# Side-chain substitutions in a minibinder against a Cryobacterium dienelactone hydrolase domain

The starting design was a 69-residue minibinder that laid two helices against its target, a dienelactone hydrolase domain-containing protein from Cryobacterium.

Target sequence: MEPVPAHFDNSHAINTAGPGGVPLTVSVPAGIARAGVIVLHEVWGLSAPVTALVARLADCGYLTAAPHLYHRIADPVVTDGKFRQARRYHDTLTAEGLTFDIESALAWIRAQGAQKVAVIGFSMGGTLALWAAATLHIDAAVTFYGASLASPRWPGILSGIDATRVLKAPWLGIYAGKDTSTPARDLQQMREILTHTTTQSSVVVYPKVRHGFALDPDLPRHAADETADAFARTSLFLKTHLRET

Starting binder sequence: MTTEELEKELEEIYEEIIEALSDVEESASSGSKNPAFDQDMLLELIDEYESYFDAYIELKKKESSSSSS

Backbone model:
């Protein structure tokens, strides 16, 4: 494992490893980090849009790490939309491996000096961010259009609705209204559950956008205005919940 | 993207949809390891097809308007 160099204050993303040899793509902000952020990638692997987000979060002052969730199977990156190719890799993930990888990123961030840490995830990673907010020791989580709301996708990983019932941290859920994998009925149920939670958590739905609208501006599904609004909400949410006391 | 590039993407997504339908049918009859994923994959492929189709239709409208002058 190679540590981040002491004079590196470039906010570009670089590769390193966390405890147990977990590959991480990281970006270190200039100066003292405001807090830490873990980014969980889509079913495609740690793609260029995710790497760009890691760097952008560091430009916002966050010590940012993205674990390579496919590292045990040669760390593939699949072209966006090739779902059958991605299925092979998705199907190898386990609750134990995912827990290990997220906790490795968390430990790496804390070893660098950032004590408050949020998890942000997209699609597959969004499902895992909600699960992490329910089951791991993190300070906040943000989900972008994570499916599997009514039924779990892996043994040992809660469905989105079940995770919502047991949230341990503030959670912001960002969803697409034209996303048929996150039906309005399930989102409504999550909102109802949240009226009884002690966490500061909410669901935001953009009615005219599709699954995956927020990461890759080169795709027809990208929605620039809704993406800007979602990241503004995310920024405020992180400021609120990752403050030092 | 050009009309030709969009047509190629639509053809590729269509083939993925056909294979995803076969996966959903197998999950219903034999118990797939991840039946929730197979269903989500099909729905997301259909949504993706629609997004490319909308882009294709918009580009064809522009080409028709340009060629008439």
């Amino acid at each position: 494992m190679e540590p981040v160099p002491a004079h590196f204050d470039n906010s570009h993303a670089i590769n390193t490893a966390g405890p147990g040899g977990v590959p991480l793509t990281v970006s270190v902000p200039a100066g003292i980090a405001r807090a830490g952020v873990i980014v969980l990638h889509e079913v495609w692997g740690l793609s260029a849009p995710v790497t760009a987000l890691v760097a952008r979060l560091a430009d916002c002052g966050y010590l940012t790490a993205a674990p390579h969730l496919y590292h045990r199977i040669a760390d593939p990156v699949v072209t966006d939309g090739k779902f059958r190719q991605a299925r092979r890799y998705h199907d190898t993930l386990t609750a134990e491996g995912l827990t290990f990888d997220i906790e490795s990123a968390l430990a790496w961030i804390r070893a660098q000096g950032a004590q408050k840490v949020a998890v942000i995830g997209f699609s597959m990673g969004g499902t895992l961010a909600l699960w992490a907010a329910a089951t791991l020791h993190i300070d906040a989580a943000v989900t972008f259009y994570g499916a599997s709301l009514a039924s779990p996708r892996w043994p040992g990983i809660l469905s989105g609705i079940d995770a919502t019932r047991v949230l341990k941290a503030p959670w912001l859920g960002i969803y697409a209204g034209k996303d048929t994998s996150t039906p309005a009925r399930d989102l409504q149920q999550m909102r109802e559950i949240l009226t009884h939670t002690t966490t500061q958590s909410s669901v935001v739905v953009y009615p005219k956008v599709r699954h995956g609208f927020a990461l890759d501006p080169d795709l027809p599904r990208h929605a620039a205005d809704e993406t800007a609004d979602a990241f503004a909400r995310t920024s405020l949410f992180l400021k609120t919940h990752l403050r030092e006391t | 993207m050009t009309t030709e590039e969009l047509e190629k993407e639509l053809e590729e997504i269509y083939e993925e949809i056909i294979e995803a339908l076969s996966d959903v049918e197998e999950s219903a009859s034999s118990g797939s390891k991840n039946p929730a994923f197979d269903q989500d994959m099909l729905l997301e492929l259909i949504d993706e097809y629609e997004s490319y189709f909308d882009a294709y239709i918009e580009l064809k409208k522009k080409e028709s308007s340009s060629s008439s002058s």

The binder's first helix formed salt bridges with target Lys82 and Arg84, but its second helix supplied most of the interface. There, Phe37 lay against target Val43, Arg87, His90 and Arg153, while Met41 and Leu45 met target Phe83. Several acidic side chains faced the target's loops, and Ser51, Tyr52 and Ala55 rested on target Pro220.

All structures and substitution effects described here were predicted computationally rather than measured. Each step modified the template, meaning the best design up to that point.

## 1. E44Q

The substitution E44Q strengthened the modelled interaction and entered the template. Glu44 had hydrogen-bonded to target Ser181 but sat close to the negative charge of target Asp179. Gln44 kept that bond and added one to target His211, while binder Asp40 gained one to the backbone of target Ser148. The neutral amide probably relieved repulsion while preserving a polar group of similar size.

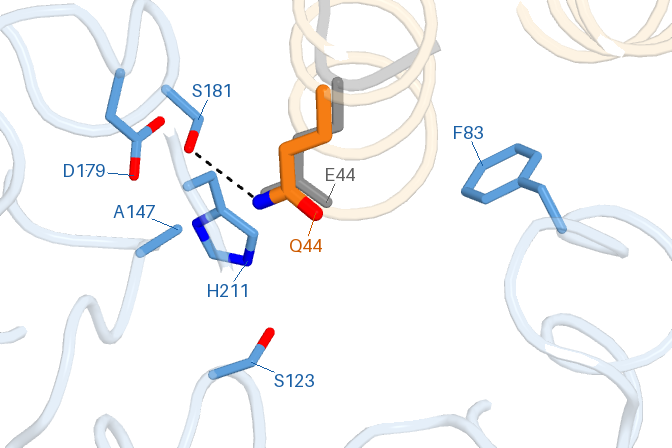
E44Q, with the old side chain in gray, the new in orange, and target residues including Asp179, Ser181 and His211 in blue. Here and below, any dashes link polar atoms that lie close in one sampled model; the description keeps to bonds found in a majority of the models.

## 2. D40I and E50K

Together, D40I and E50K were computed to be favorable, and both were kept. Ile40 packed against target Ala147 and Ser148, giving up the aspartate's hydrogen bonds to Ser148 and its salt bridge to target Arg153. Lys50 lay along target Arg210, replacing a salt bridge with a pairing of like charges. Nonpolar packing at position 40 may have outweighed these losses, although neither substitution was tested alone.

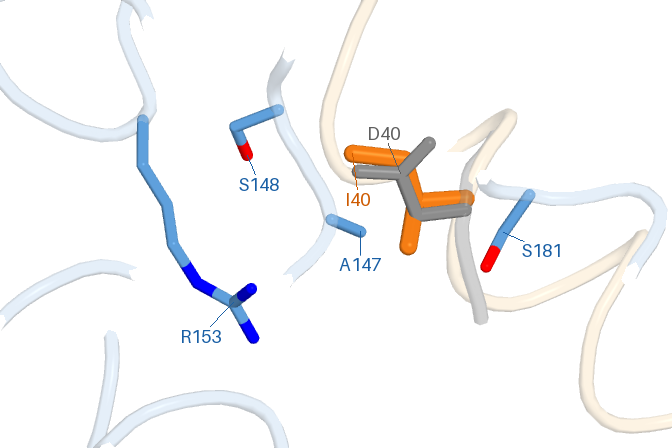
D40I beside target Ala147, Ser148, Arg153 and Ser181.

## 3. E19W and A36P

With E19W and A36P, the modelled interaction became weaker, and the template stood. Trp19 still touched target Arg84 but could not reproduce the glutamate's salt bridge, and binder Asp23 lost its bridge to the same arginine. Pro36 made fuller contact with target Ser151 than alanine had, while binder Asn34 lost a hydrogen bond to the backbone of target Arg153. The lost polar contacts may have cost more than the new contacts returned.

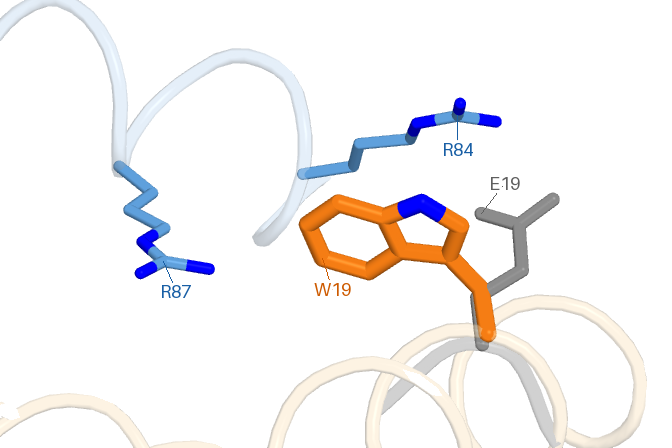
E19W near target Arg84 and Arg87.

## 4. E19V and D47T

Combining E19V with D47T was computed to be strongly unfavorable, and the pair was discarded. The binder could no longer be placed reliably, so its new contacts were unknown. In the template, Glu19 had paired with target Arg84, and Asp47 had hydrogen-bonded to both the backbone and side chain of target Thr180. Valine and threonine, which branch near the backbone and suit helices relatively poorly, may have disrupted either site.

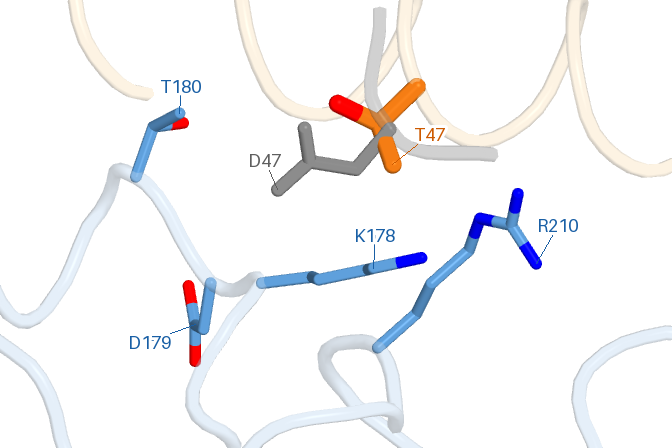
D47T with target Lys178, Asp179, Thr180 and Arg210.

## 5. F37E and D47T

F37E with D47T made the modelled interaction far weaker, and neither was adopted. Again, no dependable arrangement emerged. Glutamate removed the ring that had rested against target Arg87, His90 and Arg153. The presence of D47T in both this step and the previous one suggested that Asp47 mattered, but its partner could have been responsible each time.

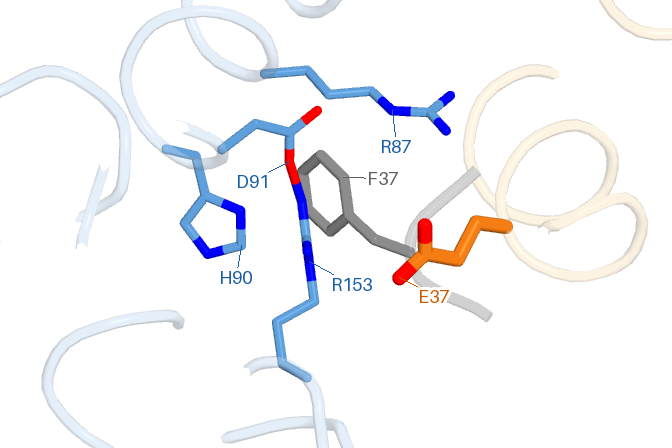
F37E among target Arg87, His90, Asp91 and Arg153.

## 6. D23Y and E48Q

After D23Y and E48Q, the modelled interaction grew stronger, and this variant became the template. Tyr23 exchanged salt bridges with target Arg84 and Arg87 for packing against Arg87. Gln48 turned a salt bridge with target Arg221 into a hydrogen bond and removed a negative charge near target Asp80. Binder Glu16 also gained contacts with target Lys82 and Phe83. Aromatic packing, reduced repulsion or both could explain the gain.

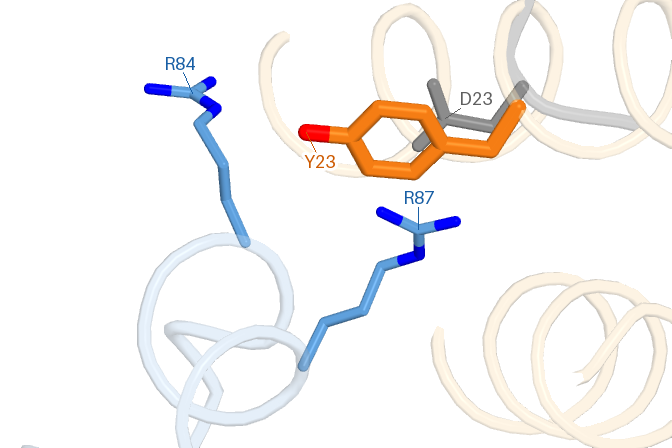
D23Y alongside target Arg84 and Arg87.

## 7. K50W

K50W left the modelled interaction essentially unchanged, so lysine stayed. Lys50 had lain against target Arg210 despite their shared charge, whereas Trp50 only grazed it. Lost packing and relieved repulsion may have cancelled, or the position may simply have contributed little.

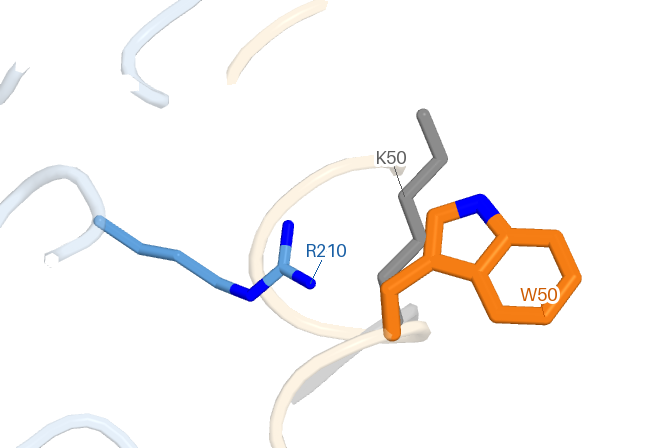
K50W next to target Arg210.

## 8. E12Y and L43I

The pair E12Y and L43I was computed to be unfavorable and was dropped. Tyr12 replaced a salt bridge to target Lys82 with packing and a hydrogen bond to the backbone of target Gly81. Ile43, like leucine, touched target Thr180 and Ser181. Elsewhere, binder Ile40, Leu45 and Lys50 lost packing against target Ser148, Phe83 and Arg210, respectively. This suggested a looser fit of the second helix, which could not be assigned to either substitution.

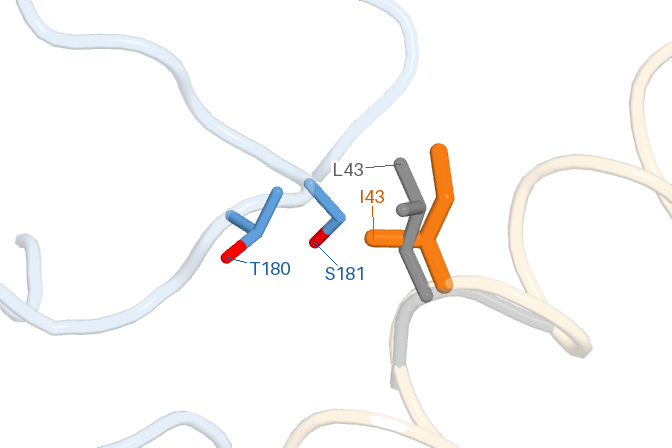
L43I beside target Thr180 and Ser181.

## 9. E15R and L43M

E15R and L43M were jointly computed to be neutral and were not carried forward. Neither glutamate nor arginine at position 15 engaged the target consistently. Met43 retained the leucine's packing against target Thr180 and Ser181, and a backbone hydrogen bond to Thr180 appeared without evident benefit.

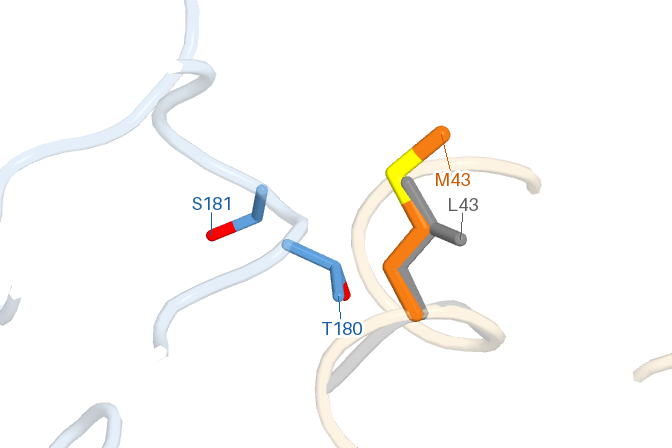
L43M with target Thr180 and Ser181.

## 10. E12V and K50M

Introducing E12V and K50M made no appreciable difference to the modelled interaction, and the template was retained. Val12 gave up the salt bridge to target Lys82 and scarcely reached that residue. Met50 shed both the repulsion and most of the contact with target Arg210. The Lys82 bridge therefore seemed dispensable, at least in this combination.

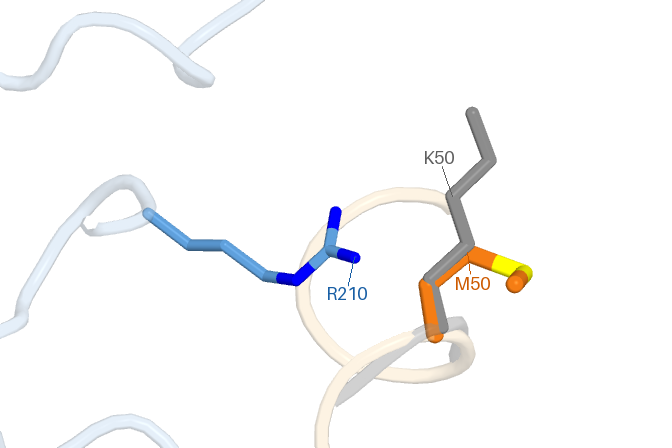
K50M near target Arg210.

## 11. Y23Q and I40Q

Y23Q and I40Q weakened the modelled interaction and were set aside. Gln23 kept little of the tyrosine's contact with target Arg87. Gln40 still touched target Ala147 and now hydrogen-bonded to Ser148, but binder Gln44 lost its bond to target His211, and binder Leu43 its packing against target Ser181. The new hydrogen bonds apparently did not compensate, perhaps because polar groups must shed water to form them.

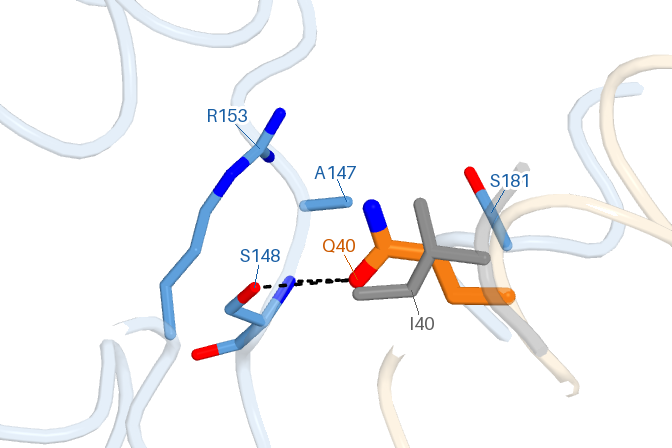
I40Q among target Ala147, Ser148, Arg153 and Ser181.

## 12. F37Y and A55K

The combination of F37Y and A55K was computed to be highly unfavorable and was rejected. The binder shifted, and Tyr37 left target Arg87 and Arg153 to hydrogen-bond with target Thr127 and the backbones of Ser123, Met124 and Ala147. Binder Ile40 lost its packing, Leu43 parted from target Thr180, and Lys55 failed to keep the alanine's contact with target Pro220. Either accommodating the hydroxyl or introducing the long lysine could have displaced the helix.

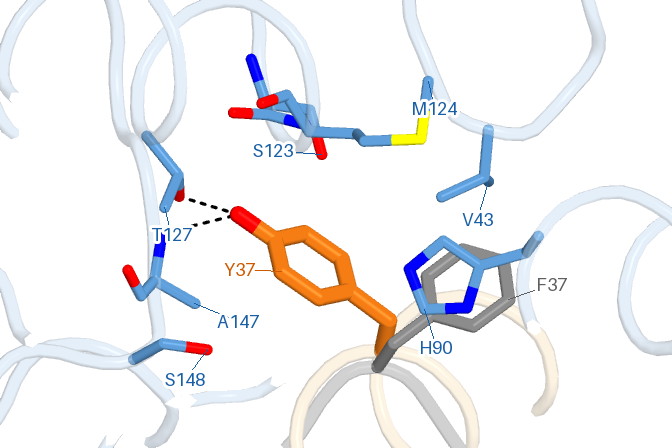
F37Y, with the old binder overlaid on the new pose, among target residues including His90, Ser123, Met124, Thr127 and Ala147.

## 13. L43V

With L43V, the modelled interaction held steady, and leucine remained in the template. The smaller valine still reached target Thr180 and Ser181, although binder Asp47 lost its packing against Thr180. This tolerance suggested that branching near the backbone was not, by itself, the problem in step 8.

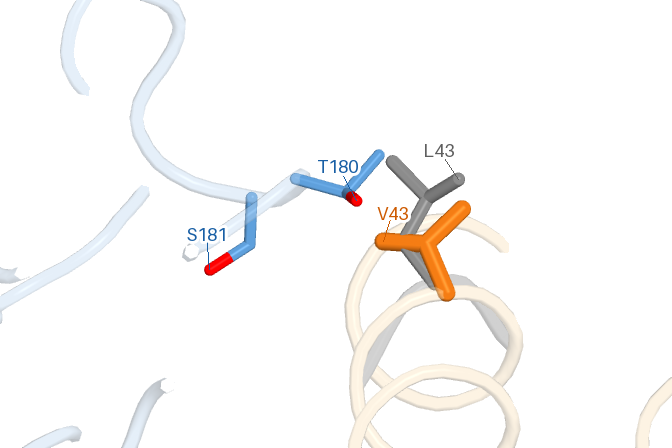
L43V next to target Thr180 and Ser181.

## 14. Y23F

Y23F was computed to be neither favorable nor unfavorable, so tyrosine was kept. Phe23 preserved the contact with target Arg87 and also touched target Arg84. Any contribution from this position therefore probably came from the ring, with little need for the hydroxyl.

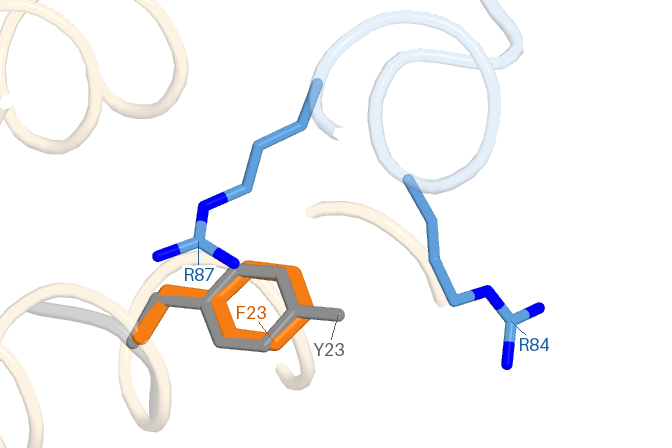
Y23F beside target Arg84 and Arg87.

## 15. L45A and Q48M

L45A and Q48M produced a stronger modelled interaction, and both were adopted. Ala45 maintained contact with target Phe83 despite its smaller size. Met48 abandoned the hydrogen bond to target Arg221 and settled against target Gly81 and Phe83. Elsewhere, binder Glu16 gained a salt bridge to target Arg84, although binder Asp38 came near the like charge of target Asp91. Shortening residue 45 may have made room for methionine, but the two effects were not separated.

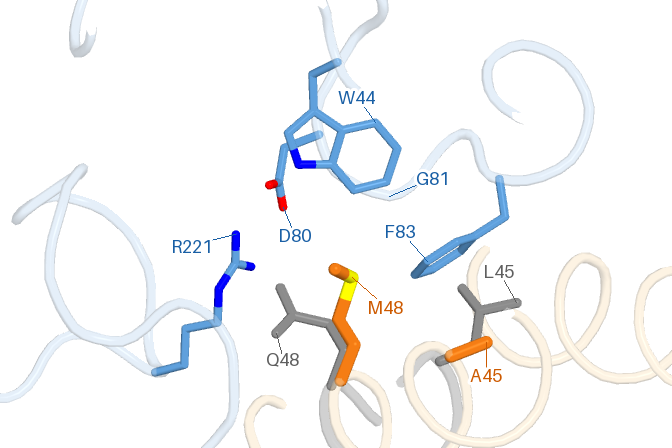
Q48M and L45A with target Trp44, Asp80, Gly81, Phe83 and Arg221.

## The final design and the target's preferences

Step 15 gave the best design overall, carrying D23Y, D40I, E44Q, L45A, E48M and E50K relative to the start. Its interface was predicted with confidence, and its modelled interaction was far stronger than that of the starting design.

Final binder sequence: MTTEELEKELEEIYEEIIEALSYVEESASSGSKNPAFDQIMLLQAIDMYKSYFDAYIELKKKESSSSSS

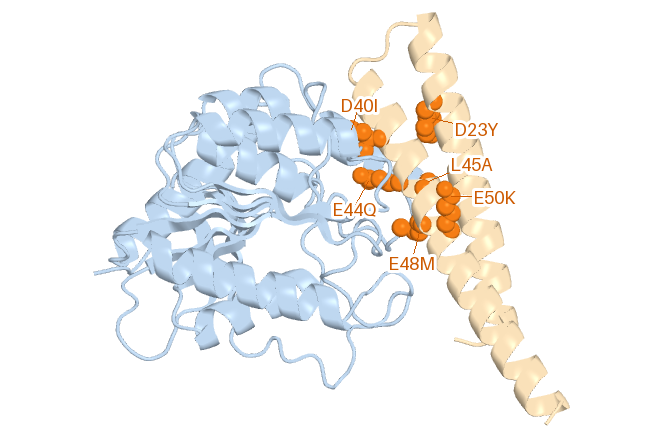
The final complex, with the target in pale blue, the binder in pale orange and side chains differing from the start as orange spheres.

The predictions favored a less acidic second helix that combined nonpolar packing with selected polar contacts. The clearest evidence supported a neutral amide at binder position 44, bonding to target Ser181 and His211. Paired substitutions supported a nonpolar residue at 40 against target Ala147 and Ser148, an aromatic ring at 23 against target Arg87, and a small residue at 45 with methionine at 48, joining binder Met41 around target Phe83. Position 43 accepted leucine, valine or methionine, and position 50 tolerated varied chemistry.

The predictions also favored retaining binder Phe37, Asp47 and Ala55, and more tentatively Glu19, although each was altered only alongside another residue. Features to avoid appeared to be acids at 44 and 48, near target Asp179 and Asp80, glutamines at 23 and 40 together, and added polarity at 37. Removing acids was not favored everywhere: Asp47 also lay near target Asp179, but it hydrogen-bonded to target Thr180, and both variants lacking it were predicted to bind far more weakly.